# A nanobody against a putative site-specific DNA endonuclease

The target is a putative site-specific DNA endonuclease, or possibly one domain of it.

Target sequence: MKLETQWIVGFVEGTGCFHVSINPNLEARQSLLPEFSVVQHKKNVQILYALKTYFCCGVVQGDGNVMIYRVRNLNHLTKIIIPFFEKHLLKTKQRIAFQKFRTILLKMERKEYLTVEGFEKIKTLSKDLDANV

Starting nanobody, numbered sequentially: QVQLVESGGGLVQAGGSLRLSCAASESDFGFRTMGWFRQAPGPEREFVATIILRQGLTYYRNSVKGRFTISRDNAKNTVYLQMNNMKPEDTAVYYCAAGRGYYLDEPSNYAYWGQGTQVTVSS

Co-folded model of the target and the binder:
Amino acid sequence: MKLETQWIVGFVEGTGCFHVSINPNLEARQSLLPEFSVVQHKKNVQILYALKTYFCCGVVQGDGNVMIYRVRNLNHLTKIIIPFFEKHLLKTKQRIAFQKFRTILLKMERKEYLTVEGFEKIKTLSKDLDANV
Amino acid sequence: QVQLVESGGGLVQAGGSLRLSCAASESDFGFRTMGWFRQAPGPEREFVATIILRQGLTYYRNSVKGRFTISRDNAKNTVYLQMNNMKPEDTAVYYCAAGRGYYLDEPSNYAYWGQGTQVTVSS
Repeated sequence: MKLETQWIVGFVEGTGCFHVSINPNLEARQSLLPEFSVVQHKKNVQILYALKTYFCCGVVQGDGNVMIYRVRNLNHLTKIIIPFFEKHLLKTKQRIAFQKFRTILLKMERKEYLTVEGFEKIKTLSKDLDANV
Repeated sequence: QVQLVESGGGLVQAGGSLRLSCAASESDFGFRTMGWFRQAPGPEREFVATIILRQGLTYYRNSVKGRFTISRDNAKNTVYLQMNNMKPEDTAVYYCAAGRGYYLDEPSNYAYWGQGTQVTVSS
């Protein structure tokens, strides 16, 4: 399947997720789990493999009827995913989510989590990220 | 703070049925995934079932497929686990879990947990 940019934007508007999880059992950078993901029914899994081919990163995983394309590598997020959506704009609540996600990942790239103040700011931004989903 | 509250646990005979409920204390906190895990005596929580809330996509541990059904009621912010044809090996404390991303069977991905409800299946 060959994807055009407006198709990719459409899939992300519908089933995309920009998310930063915080694992309380880990510390500092390791506790911060940024992710871009798209969920689909198994019947549509070819869309997820086409995303993986298009971005040249991430994994397709899942079980049963639920399949997920995921990008968790910080370099792939900052060098591939974020620039794509800076050029090909989301229109709905996903645009706001993307902008918040970008802010968080830039702070992570700068290692702002190494201070208490920086880590708390990232945690606060991560909690706010999905407020309007 | 959002809280998850389980109910519906108890004692059931083998072959019987039980329905668990999990209610979130705030209506639209932004959860994308909710699920059920269980813990028998031992250290590990075992995956049971997951639902992706908006899309209604479900998936199950193999040993419960066809016997258990996870479902949602968005009007009440509640997720259910219908457990049919229960077996003694289903005996456990059942935990509701939730998170804001798309998760499947790994408990470490879930940030929100209920207190658990005991389910006991007698032979």

All structures and binding effects described here are computed, not measured.

## 1. Arg32→Ser, Tyr102→Lys, Ser108→Ala

The binder's Arg32, in CDR1, touches target Cys17 and Val133 and pairs with Asp130. In CDR3, Tyr102 lies against target Thr15, Cys17, Val39 and Ile68 and hydrogen-bonds to the Thr15 backbone, while Ser108 grazes target Asn23.

The mutant's predicted affinity falls far below that of the starting design, which remains the baseline. The pose shifts: Ala108 meets Asn23, but Ser32 loses steady contact and Lys102 only skims its neighbours. A charged chain probably suits this largely nonpolar patch poorly, though losing Arg32 may also matter.

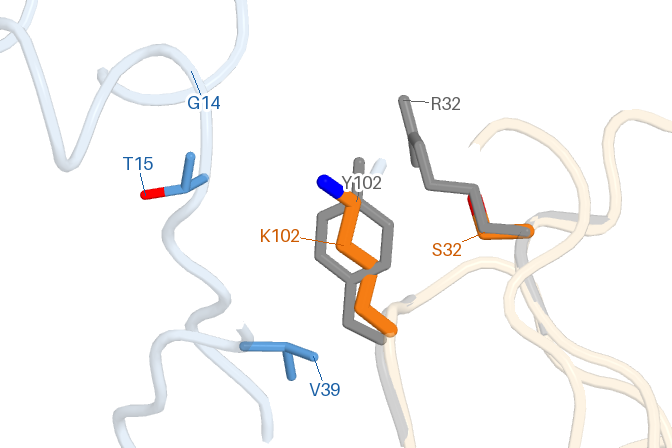
Tyr102→Lys and Arg32→Ser with target Gly14, Thr15 and Val39, the old binder overlaid on the new pose (old side chains gray, new orange, target blue). Dashes in these pictures mark polar contacts in a single prediction; the discussion ignores those that don't recur across predictions.

## 2. Thr58→Asn, Tyr102→Ile, Ser108→Glu

Thr58, in CDR2, brushes target Asn65 and Val66. Tyr102 and Ser108 begin as before.

The model suggests that these substitutions leave affinity much lower. Asn58 and Glu108 stay peripheral. Ile102 keeps target Cys17, Val39 and Ile68 but loses Thr15 and its hydrogen bond, hinting that nonpolar bulk cannot replace tyrosine's reach and hydroxyl.

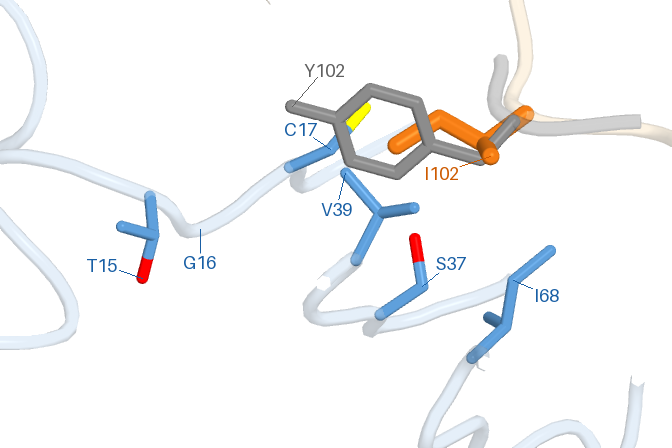
Tyr102→Ile with target Thr15, Cys17, Val39 and Ile68.

## 3. Arg100→Tyr, Gly101→Leu

In CDR3, Arg100 rests on target Asp130 and hydrogen-bonds to the Lys127 backbone. Gly101 lightly touches target Cys17 and His19.

With this pair, predicted binding drops steeply. No reliable pose emerges, so new contacts cannot be read. Lost arginine interactions or crowding at position 101 could be responsible.

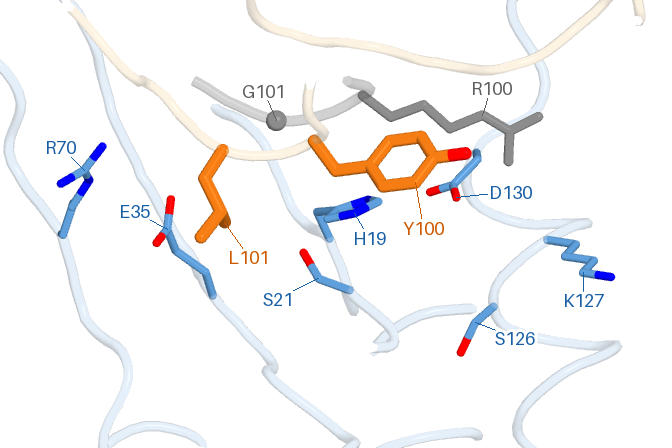
Arg100→Tyr and Gly101→Leu with target His19, Lys127 and Asp130.

## 4. Arg32→Thr, Leu104→Ile

Arg32 supplies the salt bridge to target Asp130, and Leu104, in CDR3, sits against target Gly62, Val66 and Ile68.

The computed affinity conferred by these substitutions trails the baseline's. Thr32 makes no lasting contact, Ile104 gives up Gly62, and the binder's Arg100 loses its backbone hydrogen bond. Threonine is probably too short, although isoleucine's different branching may contribute.

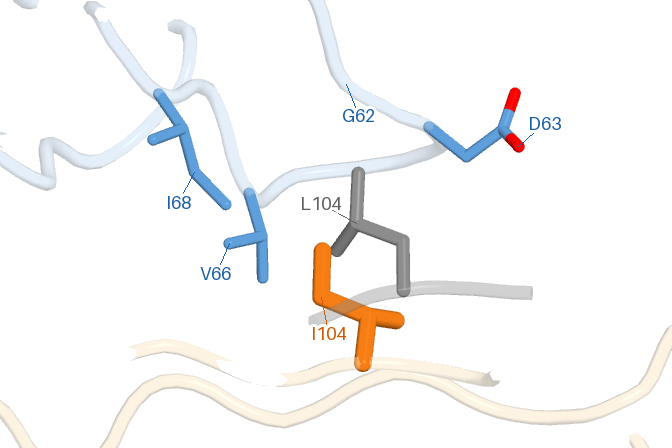
Leu104→Ile with target Gly62, Val66 and Ile68.

## 5. Asp28→Asn, Arg54→Lys, Gly101→Gln

Asp28, in CDR1, has no stable contact. Arg54, in CDR2, grazes target Gly14, and Gly101 lies beside target Cys17 and His19.

The model suggests weaker binding than before. Asn28 remains unengaged, while Gln101 reaches target His19 and Glu35 and hydrogen-bonds to Ser21. However, the binder's Arg100 and Tyr103 lose hydrogen bonds, its Lys54 nears target Lys93, and its Asp105 nears target Asp63. Broken bonds and like-charge repulsion plausibly outweigh the added contacts.

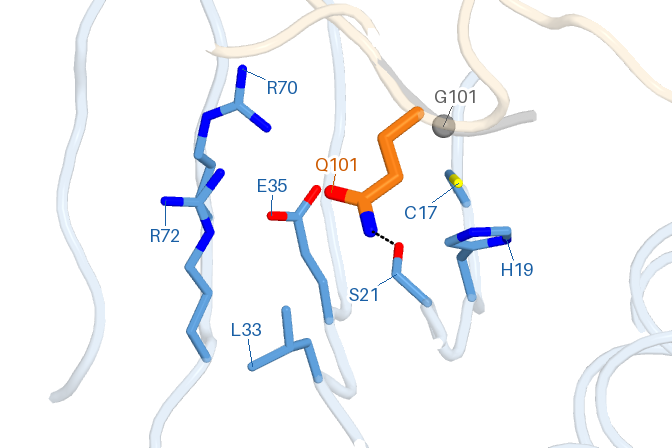
Gly101→Gln with target His19, Ser21 and Glu35.

## 6. Tyr102→Phe, Tyr103→Gly

Tyr102 hydrogen-bonds to the backbone of target Thr15, and its neighbour Tyr103 to target His19.

Here, predicted binding goes down. Phe102 retains much of the nonpolar packing but loses Thr15, and Gly103 merely brushes target Arg70. The binder's Glu106 gains a salt bridge to target Arg72, apparently too little to offset removing a hydroxyl at one position and a whole side chain at the next.

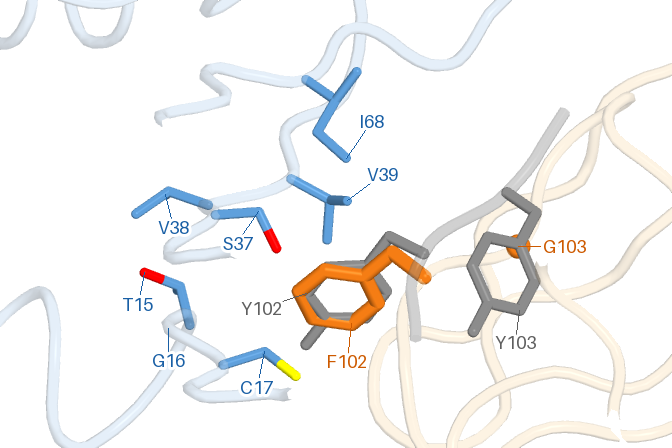
Tyr102→Phe and Tyr103→Gly with target Thr15, Cys17, Val39 and Ile68.

## 7. Gly30→Ser, Arg32→Lys, Asn109→Arg

Gly30, in CDR1, makes no steady contact, and Arg32 spans target Cys17, Asp130 and Val133. Asn109, in CDR3, just reaches target Arg72.

This mutant's predicted affinity exceeds the baseline's, and it becomes the new baseline. Ser30 grazes Val133, and Lys32 keeps only Cys17. Arg109 lies against target Leu33 and Arg72, hydrogen-bonds to the Leu33 backbone and forms a salt bridge with Glu35. The binder's Glu106 also pairs with Arg72, perhaps easing repulsion between the arginines. Arg109 is the likeliest contributor, though it is not tested alone.

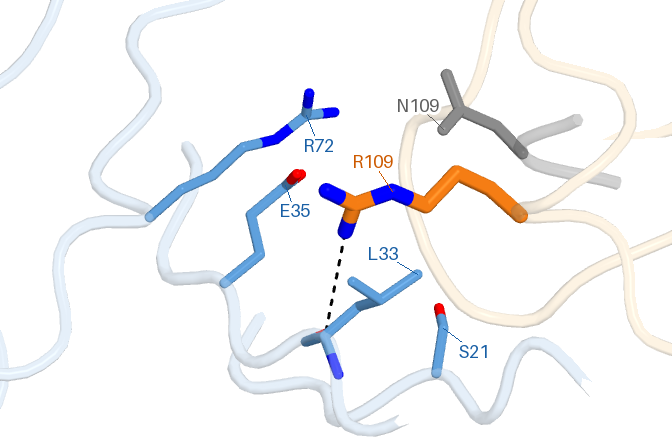
Asn109→Arg with target Ser21, Leu33, Glu35 and Arg72.

## 8. Arg100→Ile, Leu104→Arg, Tyr112→Trp

Arg100 now hydrogen-bonds to the backbone of target Asp130 and Val133. Leu104 covers target Val66 and Ile68, and Tyr112, in CDR3, skims target Asp130.

The model suggests that affinity ends up far lower, and it finds no dependable pose. Removing a hydrogen-bond donor and placing a charge on a nonpolar surface are both plausible causes; the larger ring at 112 cannot be assessed separately.

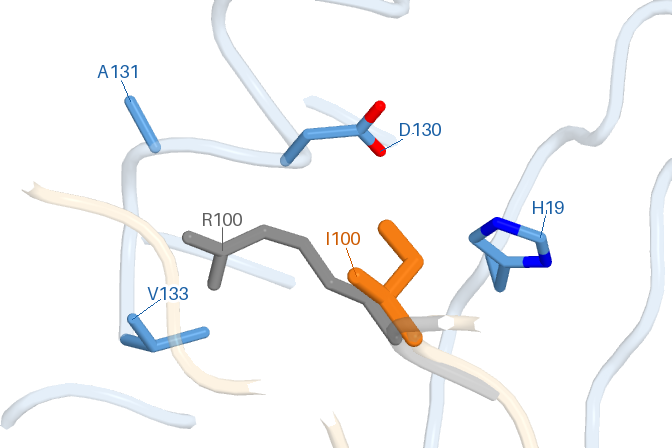
Arg100→Ile with target His19, Asp130 and Val133.

## 9. Asp28→Thr, Lys32→Arg, Ser108→His

Asp28 is unengaged, Lys32 touches target Cys17, and Ser108 brushes target Asn23.

With these substitutions, computed binding goes up, and all three are carried forward. Arg32 recovers target Val133, His108 lightly touches target Asn23 and Leu33, and Thr28 stays clear. These small contact changes do not establish which substitution helps.

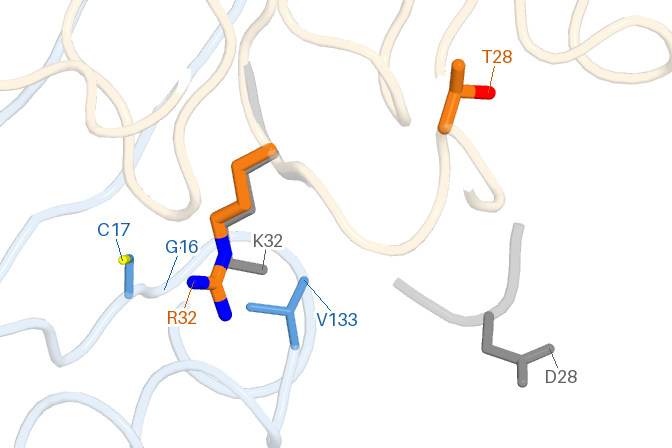
Lys32→Arg and Asp28→Thr with target Gly16, Cys17 and Val133.

## 10. Gly101→Ala, Arg109→Lys

Gly101 grazes target Cys17. Arg109 lies against target Leu33 and Arg72, pairs with Glu35 and now hydrogen-bonds to Ser21.

The predicted affinity conferred by this pair trails the baseline's. Ala101 meets target His19, but Lys109 loses arginine's favorable contacts while remaining near the positive Arg72. Salt bridges from binder Glu106 to target Arg72 and from framework Lys65 to target Asp63 also disappear. Charge alone seems insufficient at 109, where arginine's flat guanidinium group offers more ways to bond.

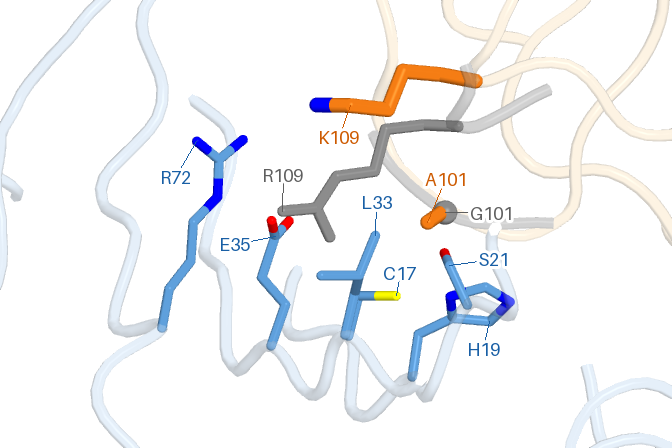
Arg109→Lys and Gly101→Ala with target His19, Ser21, Leu33, Glu35 and Arg72.

## 11. Phe31→Met, Arg109→Tyr

Phe31, in CDR1, barely reaches target Val133, while Arg109 links target Ser21, Leu33 and Glu35.

The model suggests that these changes lower affinity. Met31 has no steady contact. Tyr109 still rests on target Leu33 and Arg72 but forms neither the salt bridge nor the hydrogen bond. Despite gains elsewhere, packing without those polar interactions appears inadequate.

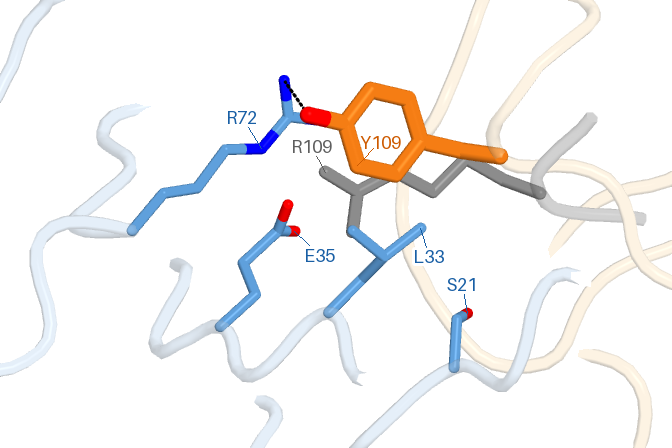
Arg109→Tyr with target Ser21, Leu33, Glu35 and Arg72.

## 12. His108→Ser, Tyr110→Phe

His108 skims target Asn23 and Leu33. Tyr110, in CDR3, has no persistent contact.

For this pair, predicted binding rises, and the mutant becomes the baseline. Ser108 only brushes Asn23, and Phe110 remains off the target. The contacts do not explain the gain.

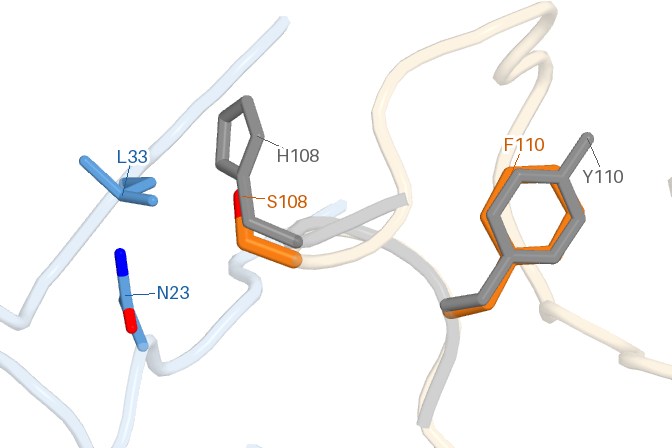
His108→Ser and Tyr110→Phe with target Asn23 and Leu33.

## 13. Arg32→Lys, Asp105→Asn

Arg32 touches target Cys17 and Val133, while Asp105, in CDR3, has no regular partner.

The mutant's computed affinity roughly equals that of the baseline, which is retained. Lys32 keeps Cys17 but loses Val133, and Asn105 stays unengaged. The Val133 contact may therefore be dispensable.

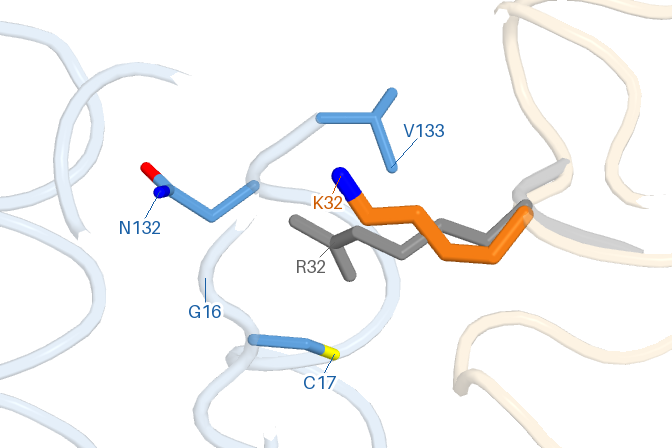
Arg32→Lys with target Gly16, Cys17, Asn132 and Val133.

## 14. Phe29→Leu, Arg32→Lys

Phe29, in CDR1, grazes target Val133, and Arg32 again starts against target Cys17 and Val133.

The model suggests that affinity stays about where it was, so the baseline stands. Leu29 has no steady contact, and Lys32 holds only Cys17. Either long, basic side chain seems adequate at 32, which cautions against crediting arginine for the gain in mutant 9.

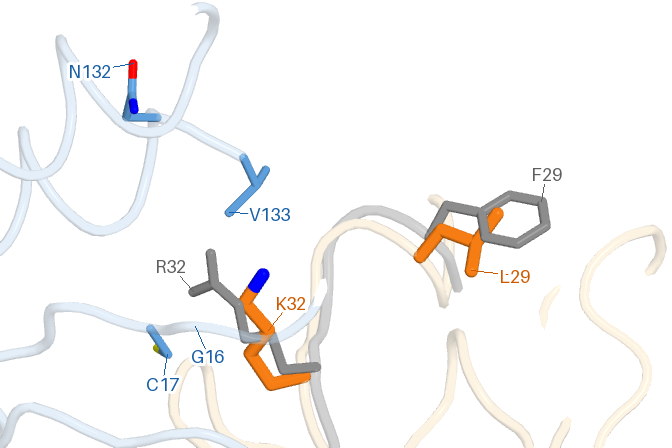
Arg32→Lys and Phe29→Leu with target Cys17 and Val133.

## 15. Thr28→Asn, Ser108→Glu, Phe110→Tyr

Thr28 and Phe110 have no stable contacts, and Ser108 lightly touches target Asn23.

With these three, predicted binding goes down. The substituted positions touch much what they did before, but the binder's Arg109 loses its hydrogen bond to target Ser21, and its Arg32 loses target Val133. The effect may be indirect, and no single substitution can be blamed.

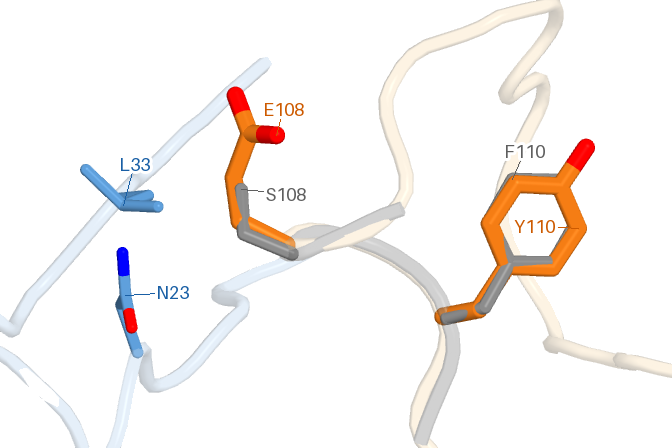
Ser108→Glu and Phe110→Tyr with target Asn23 and Leu33.

## What the target favors

Mutant 12 is the best design overall, with a confidently modelled interface and predicted binding far stronger than at the start. Its net substitutions are Asp28→Thr, Gly30→Ser, Asn109→Arg and Tyr110→Phe.

Final sequence: QVQLVESGGGLVQAGGSLRLSCAASESTFSFRTMGWFRQAPGPEREFVATIILRQGLTYYRNSVKGRFTISRDNAKNTVYLQMNNMKPEDTAVYYCAAGRGYYLDEPSRFAYWGQGTQVTVSS

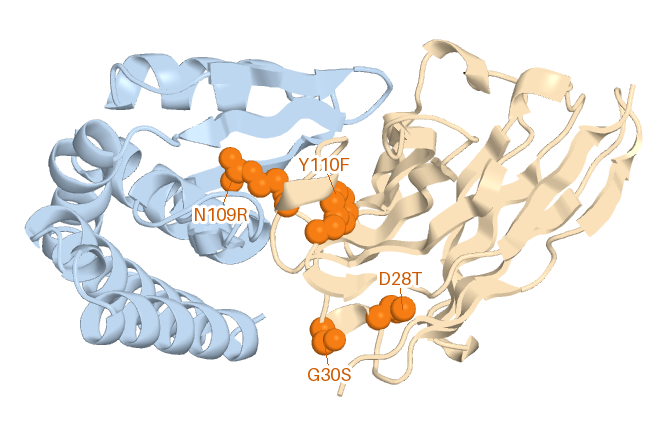
The final complex, with the target pale blue, the binder pale orange and side chains that differ from the start as orange spheres.

The predictions favor an interface carried mainly by CDR3, although every mutant combines substitutions, so individual preferences are inferred. The binder's Tyr102 offers a ring for target Cys17 and Val39 and a hydroxyl for the Thr15 backbone. Tyr103 hydrogen-bonds to target His19, Leu104 covers nonpolar target Val66 and Ile68, and Arg100 rests against target Asp130 and Val133. Position 109 favors arginine, which reaches target Ser21 and Leu33; its salt bridge to Glu35 appears in earlier baselines but not in the final model. Nearby, the binder's Glu106 balances target Arg72.

Outside CDR3, position 32 accepts arginine or lysine against target Cys17. The binder's Leu57 and Tyr59 cover target Val66, and its Lys65 pairs with target Asp63.

The predictions argue against replacing the binder's Arg100, Tyr102 or Arg109, stripping the side chain from 103, shortening 32 or putting a charge at 104. Every mutant with a side chain added at Gly101, or with glutamate at 108, also fares worse, so glycine and serine are the safer choices there.